Client: Which surface of the target does this minibinder cover?

Consultant: It covers neighboring helices and strands, plus the amino terminus, of an ADF-H domain-containing protein from Chytridiomycetes. The structures and binding changes we discuss are computed predictions, not observations.

Client: Here is the target: MIYMLKHSRKAKSNAALILKIDIQSLTVIKDQFFDDAALADIAEELPDSTPRFLVVSYEMKHRDGRISYPLVGIYYNPTGSSTNNRMLYASTSSHLFQKADITGKVFDVTDPEELTDEWMIQKLEASLTRP

And the starting binder: SSEREEYRKELTKMYEKDLKELKDKGASEEALKLFKKAFEKILKSVFSDDDDDEEEKIFEAKIFLQIALFLIDLFMNQQ

Each candidate mutates the template, meaning the best binder so far. What do I63F and F70P do in its third helix?

Consultant: Predicted affinity falls. Originally, binder Ile63 rests against target Lys99 and Ala100, and Phe70 against target Ser91, Thr92 and His95. The candidate has no reliable placement. Proline disrupts helices, making it a suspect, but the two effects aren't separated.

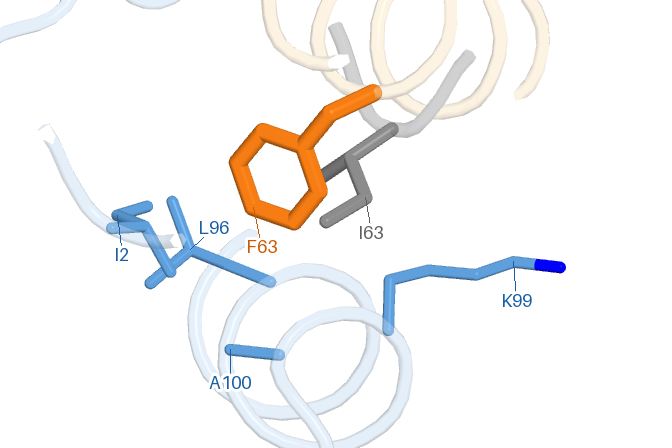
I63F beside target Ile2, Leu96, Lys99 and Ala100, with the old side chain gray, the new one orange and target residues blue. Dashes in these pictures mark polar contacts in a single prediction; only those that persist from model to model count as bonds in the text.

Client: What about E60K, in the same helix?

Consultant: It is a poorer predicted binder. Binder Glu60 hydrogen-bonds to the backbone of target Met1 and Ile2, and with lysine the model finds no convincing complex. Positive charge may be unwelcome beside the target's amino terminus.

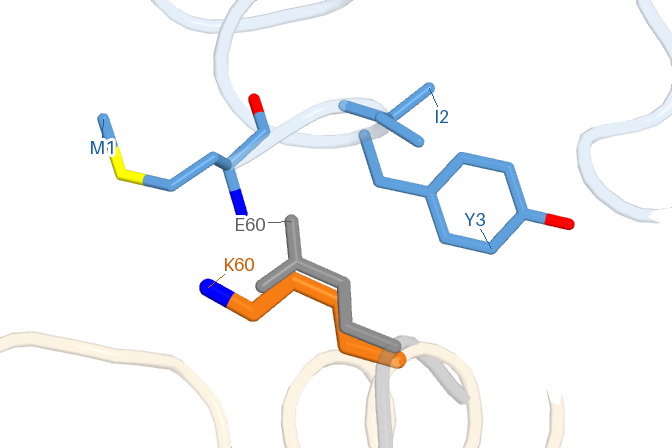
E60K overlaid on the template's pose, near target Met1, Ile2 and Tyr3.

Client: And E60F with L71D?

Consultant: That pair is less likely to bind, by the model, and its docking is uncertain. Phenylalanine cannot make Glu60's hydrogen bonds, while aspartate puts charge where binder Leu71 meets target Leu26 and Thr27. Burying that charge could be costly.

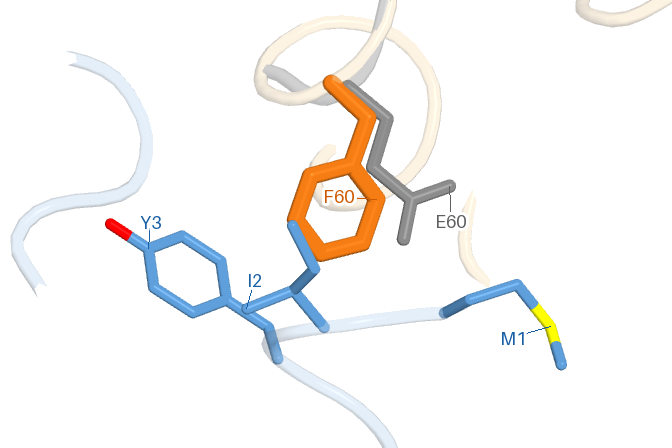
E60F overlaid on the template's pose, beside target Met1, Ile2 and Tyr3.

Client: How does K41N, in the second helix, fare with I67F?

Consultant: Predicted affinity drops. Binder Lys41 forms a salt bridge with target Asp22, and Ile67 nestles among target Val28, His95 and Leu96. Asparagine removes the charge and phenylalanine may crowd its site, but no clear binding mode remains to tell which matters.

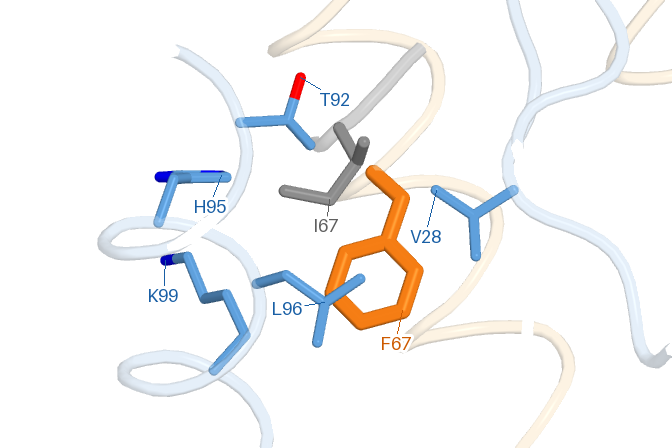
I67F with target Val28, Thr92, His95, Leu96 and Lys99.

Client: Suppose E56I accompanies E60K?

Consultant: The result is a poorer predicted binder, without a dependable orientation. Binder Glu56 lies against target Tyr3 and Met4 in the template. Since E60K is unfavorable alone, this says little about isoleucine.

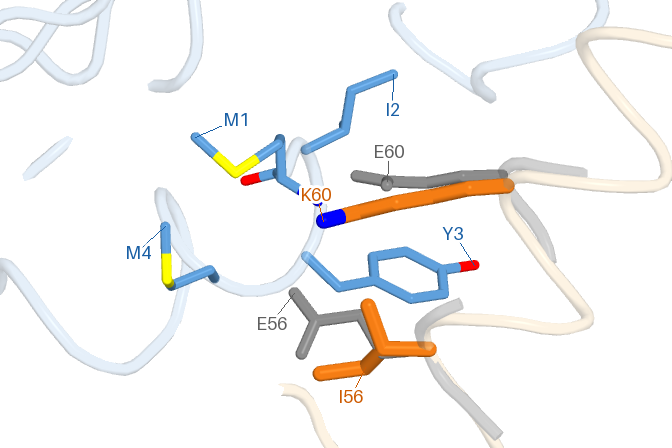
E56I and E60K overlaid on the template's pose, near target Met1, Ile2, Tyr3 and Met4.

Client: What happens with F59I?

Consultant: Predicted affinity is about unchanged. Either side chain at this third-helix position touches target Tyr3, suggesting that an aromatic ring is unnecessary. The template stays.

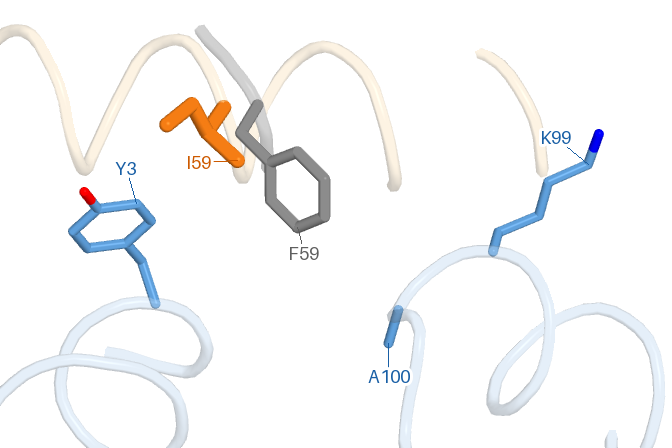
F59I beside target Tyr3, Lys99 and Ala100.

Client: And Q66E together with F70I?

Consultant: The candidate is about as likely to bind, by the model, so neither mutation is kept. Binder Glu66 adds a salt bridge to glutamine's existing contact with target Lys99. Ile70 retains target His95 but loses Ser91 and Thr92. A gain and a loss may cancel.

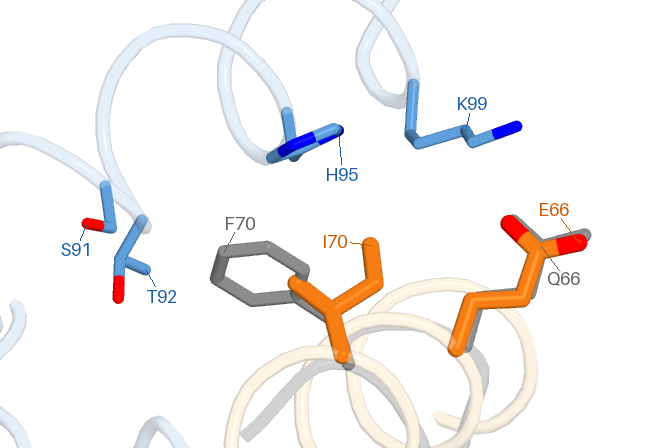
Q66E and F70I with target Ser91, Thr92, His95 and Lys99.

Client: What does Q66W do?

Consultant: Predicted affinity falls, and the complex becomes uncertain. Where binder Gln66 lies along target Lys99, tryptophan's bulky rings may fit less well than a flexible polar side chain.

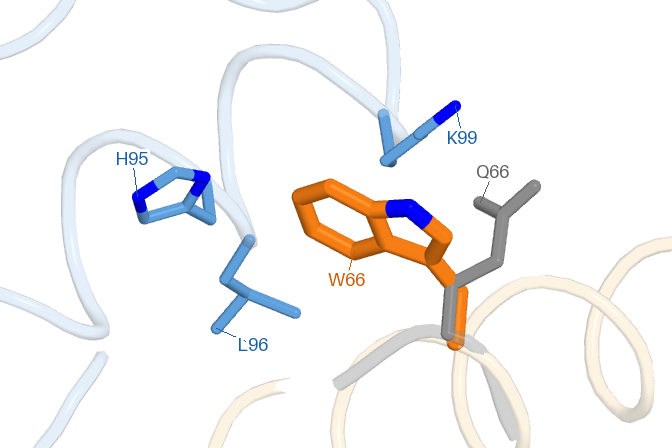
Q66W near target His95, Leu96 and Lys99.

Client: How about E60I with F64L?

Consultant: They make a poorer predicted binder that the model cannot place with confidence. The binder gives up Glu60's hydrogen-bonding group and the Phe64 ring that covers target Val28. Leucine may fill that space less well, though it isn't tested alone.

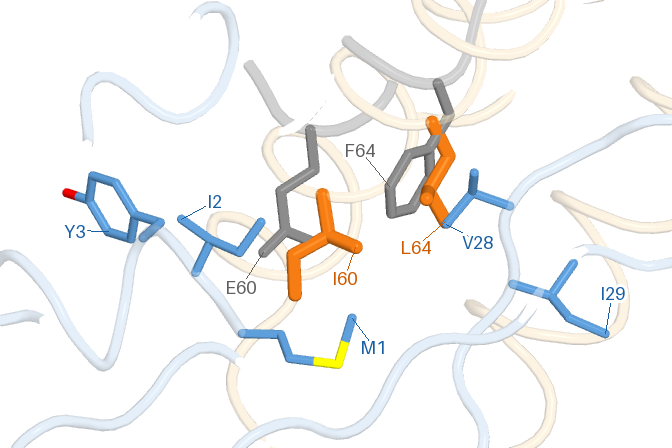
E60I and F64L with target Met1, Ile2, Tyr3, Val28 and Ile29.

Client: And E56K with L71P?

Consultant: Binding is less likely, by the model, with no settled arrangement. Lysine reverses the binder's charge beside target Tyr3 and Met4. Proline replaces the leucine against target Leu26 and Thr27 and may distort the third helix. Either could be responsible.

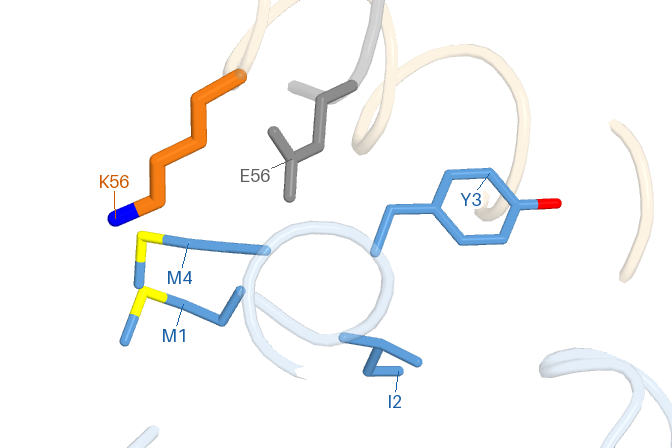
E56K overlaid on the template's pose, beside target Met1, Ile2, Tyr3 and Met4.

Client: What about K41L alone?

Consultant: Predicted affinity declines, and no trustworthy complex emerges. Leucine cannot reproduce binder Lys41's salt bridge to target Asp22. Lysine's reach and charge plausibly suit this partly polar spot better.

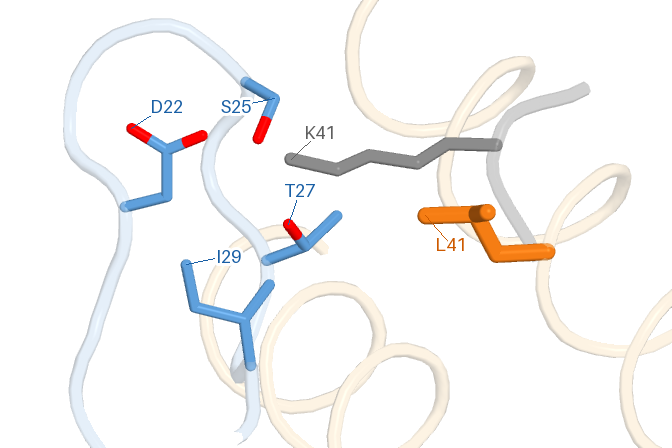
K41L overlaid on the template's pose, near target Asp22, Ser25, Thr27 and Ile29.

Client: Where does E60Y land?

Consultant: It is a comparable predicted binder and isn't adopted. Binder Tyr60 makes no lasting target contact, so Glu60's hydrogen bonds appear dispensable. Contacts shift elsewhere, perhaps compensating: binder Lys37 gains target Ser25 and Phe64 gains target Ile29, although Leu71 loses target Thr27.

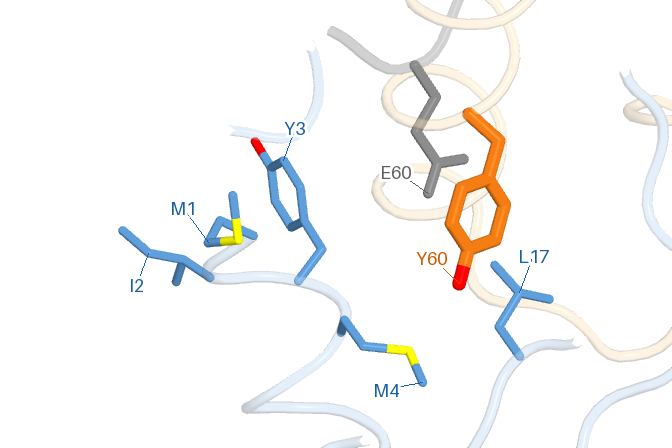
E60Y with target Met1, Ile2, Tyr3, Met4 and Leu17.

Client: And F70L?

Consultant: Predicted affinity falls, leaving the binder's placement in doubt. Leucine may cover target Ser91, Thr92 and His95 less well than binder Phe70 does. Isoleucine is tolerated there alongside Q66E, however, so the ring isn't always required.

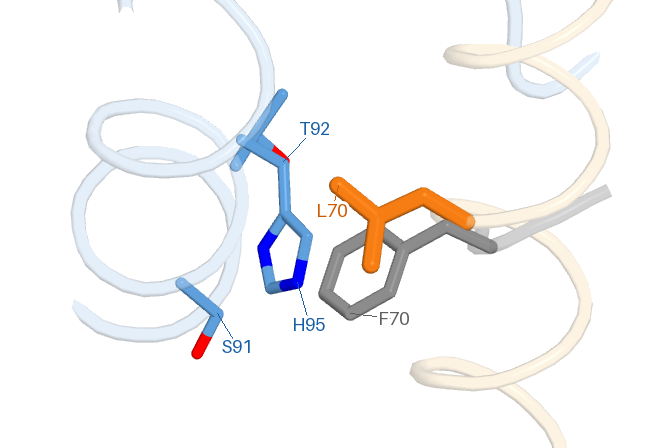
F70L beside target Ser91, Thr92 and His95.

Client: What follows from L34Y with F64K?

Consultant: The candidate is less likely to bind, by the model, and has no well-defined complex. Binder Leu34, in the second helix, only grazes target Gln24, Ser25 and Leu26, while Phe64 sits on target Val28. Charge against that hydrophobic residue seems unfavorable, but tyrosine's bulk could contribute.

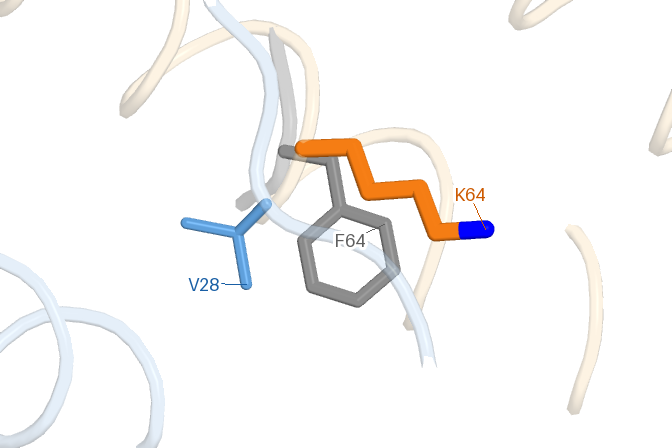
F64K next to target Val28.

Client: How does Q66E do with L74Q?

Consultant: Predicted affinity rises, and this becomes the template. Binder Glu66 again forms a salt bridge with target Lys99, this time with Phe70 still present. Farther along the helix, Leu74 brushes target Leu88 and Ser91, whereas Gln74 brushes only Ser91. Charge pairing is a plausible cause, but a polar residue at the rim may also help.

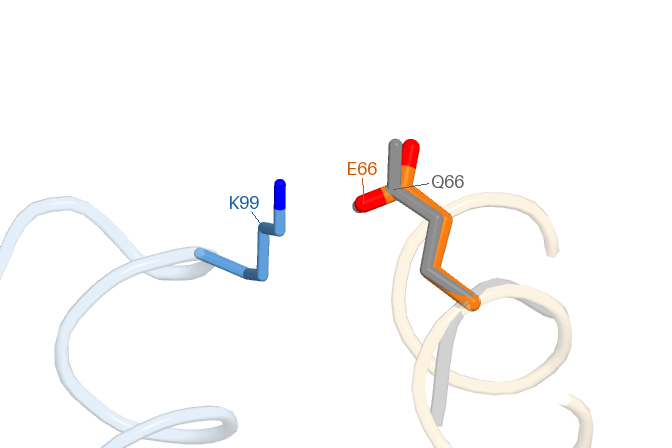
Q66E next to target Lys99.

Client: On that template, what do E56A and A68M give?

Consultant: They give a poorer predicted binder. Binder Glu56 now hydrogen-bonds to the backbone of target Met1 and touches Tyr3; alanine keeps only Tyr3. Binder Met68 leans on target Thr27, which Ala68 scarcely reaches, but Glu66 loses its salt bridge. The added packing apparently doesn't offset the losses.

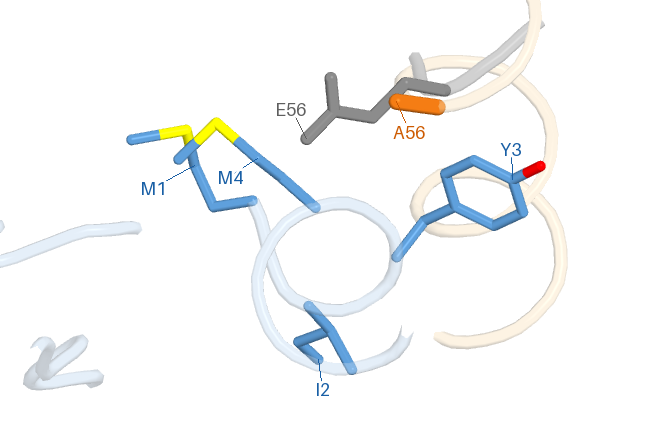
E56A with target Met1, Ile2, Tyr3 and Met4.

Client: And A38Y with A68L?

Consultant: Predicted affinity falls sharply, with no credible docking. Binder Ala38, in the second helix, contacts target Thr27, and Ala68, in the third, skims target Leu26 and Thr27. Enlarging both probably overfills the space against that strand.

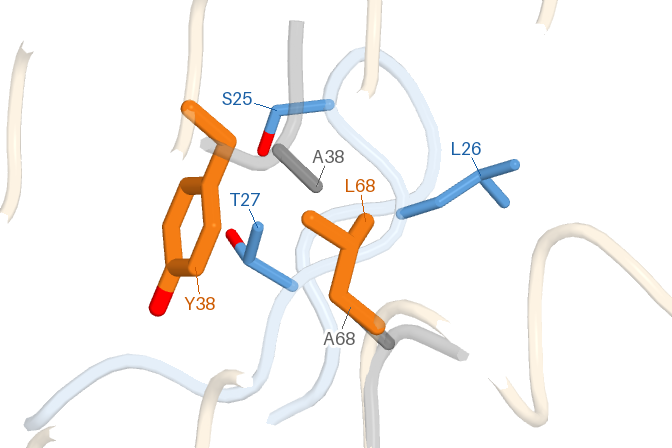
A38Y and A68L beside target Ser25, Leu26 and Thr27.

Client: What about D52F, in the loop before the third helix, with I63F?

Consultant: This is a better predicted binder and becomes the template. Binder Asp52 has no stable target contact, but Phe52 reaches target Met1 and Met4. Binder Ile63 touches only target Lys99 in the preceding template; Phe63 adds Ile2, Leu96 and Ala100. Both rings cover hydrophobic surface, so the credit can't be divided. This also points to proline as the trouble in the earlier I63F pairing.

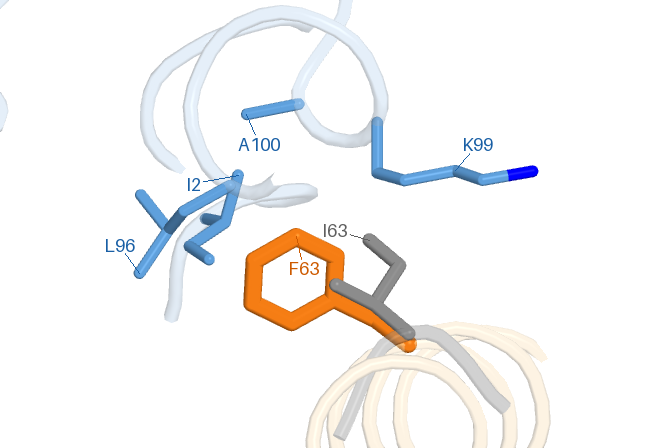
I63F with target Ile2, Leu96, Lys99 and Ala100.

Client: What does E60L do from there?

Consultant: Predicted affinity rises greatly, and the mutation is kept. Binder Glu60 has a hydrogen bond to target Met1's backbone and a salt bridge with target Lys30; Leu60 trades these for contact with target Met4. Binder Lys41 also exchanges its salt bridge for packing on target Ser25 and Thr27. Leucine may complete a hydrophobic patch with binder Phe52 and Phe63, both absent when the other substitutions at 60 are tried.

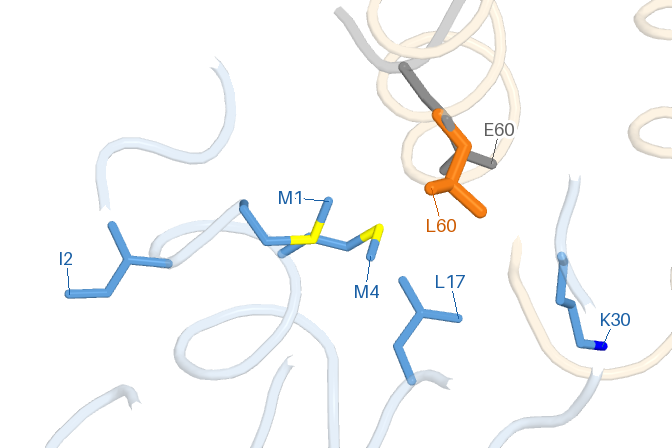
E60L with target Met1, Ile2, Met4, Leu17 and Lys30.

Client: Which design is best overall?

Consultant: The one carrying D52F, E60L, I63F, Q66E and L74Q. It is a far better predicted binder than the start, with a confidently modelled interface.

Its sequence is: SSEREEYRKELTKMYEKDLKELKDKGASEEALKLFKKAFEKILKSVFSDDDFDEEEKIFLAKFFLEIALFLIDQFMNQQ

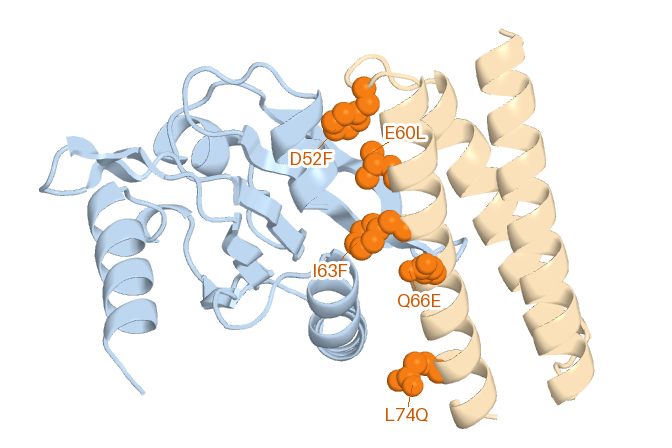
The final complex, with the target pale blue, the binder pale orange and side chains that differ from the start as orange spheres.

Client: So what does this target want from a binder?

Consultant: The predictions favor a hydrophobic center. Binder Phe52 and Leu60 cover target Met4, Phe63 and Ile67 meet target Leu96 and Lys99, and Phe64 lies on the target strand around Val28. Binder Phe70 on target His95 and Leu71 on target Leu26 extend that surface.

Around it, they favor polar side chains: binder Glu66 for target Lys99, Asp49 and Asp51 for target Lys30, Glu56 for target Ser8, and Lys41 near target Asp22, even without a salt bridge.

They disfavor lysine at binder position 60, tryptophan at 66, and leucine at 41 or 70. From paired mutations, and so less certainly, they also argue against proline in the third helix, charge at 64 or 71, and enlarging both Ala38 and Ala68.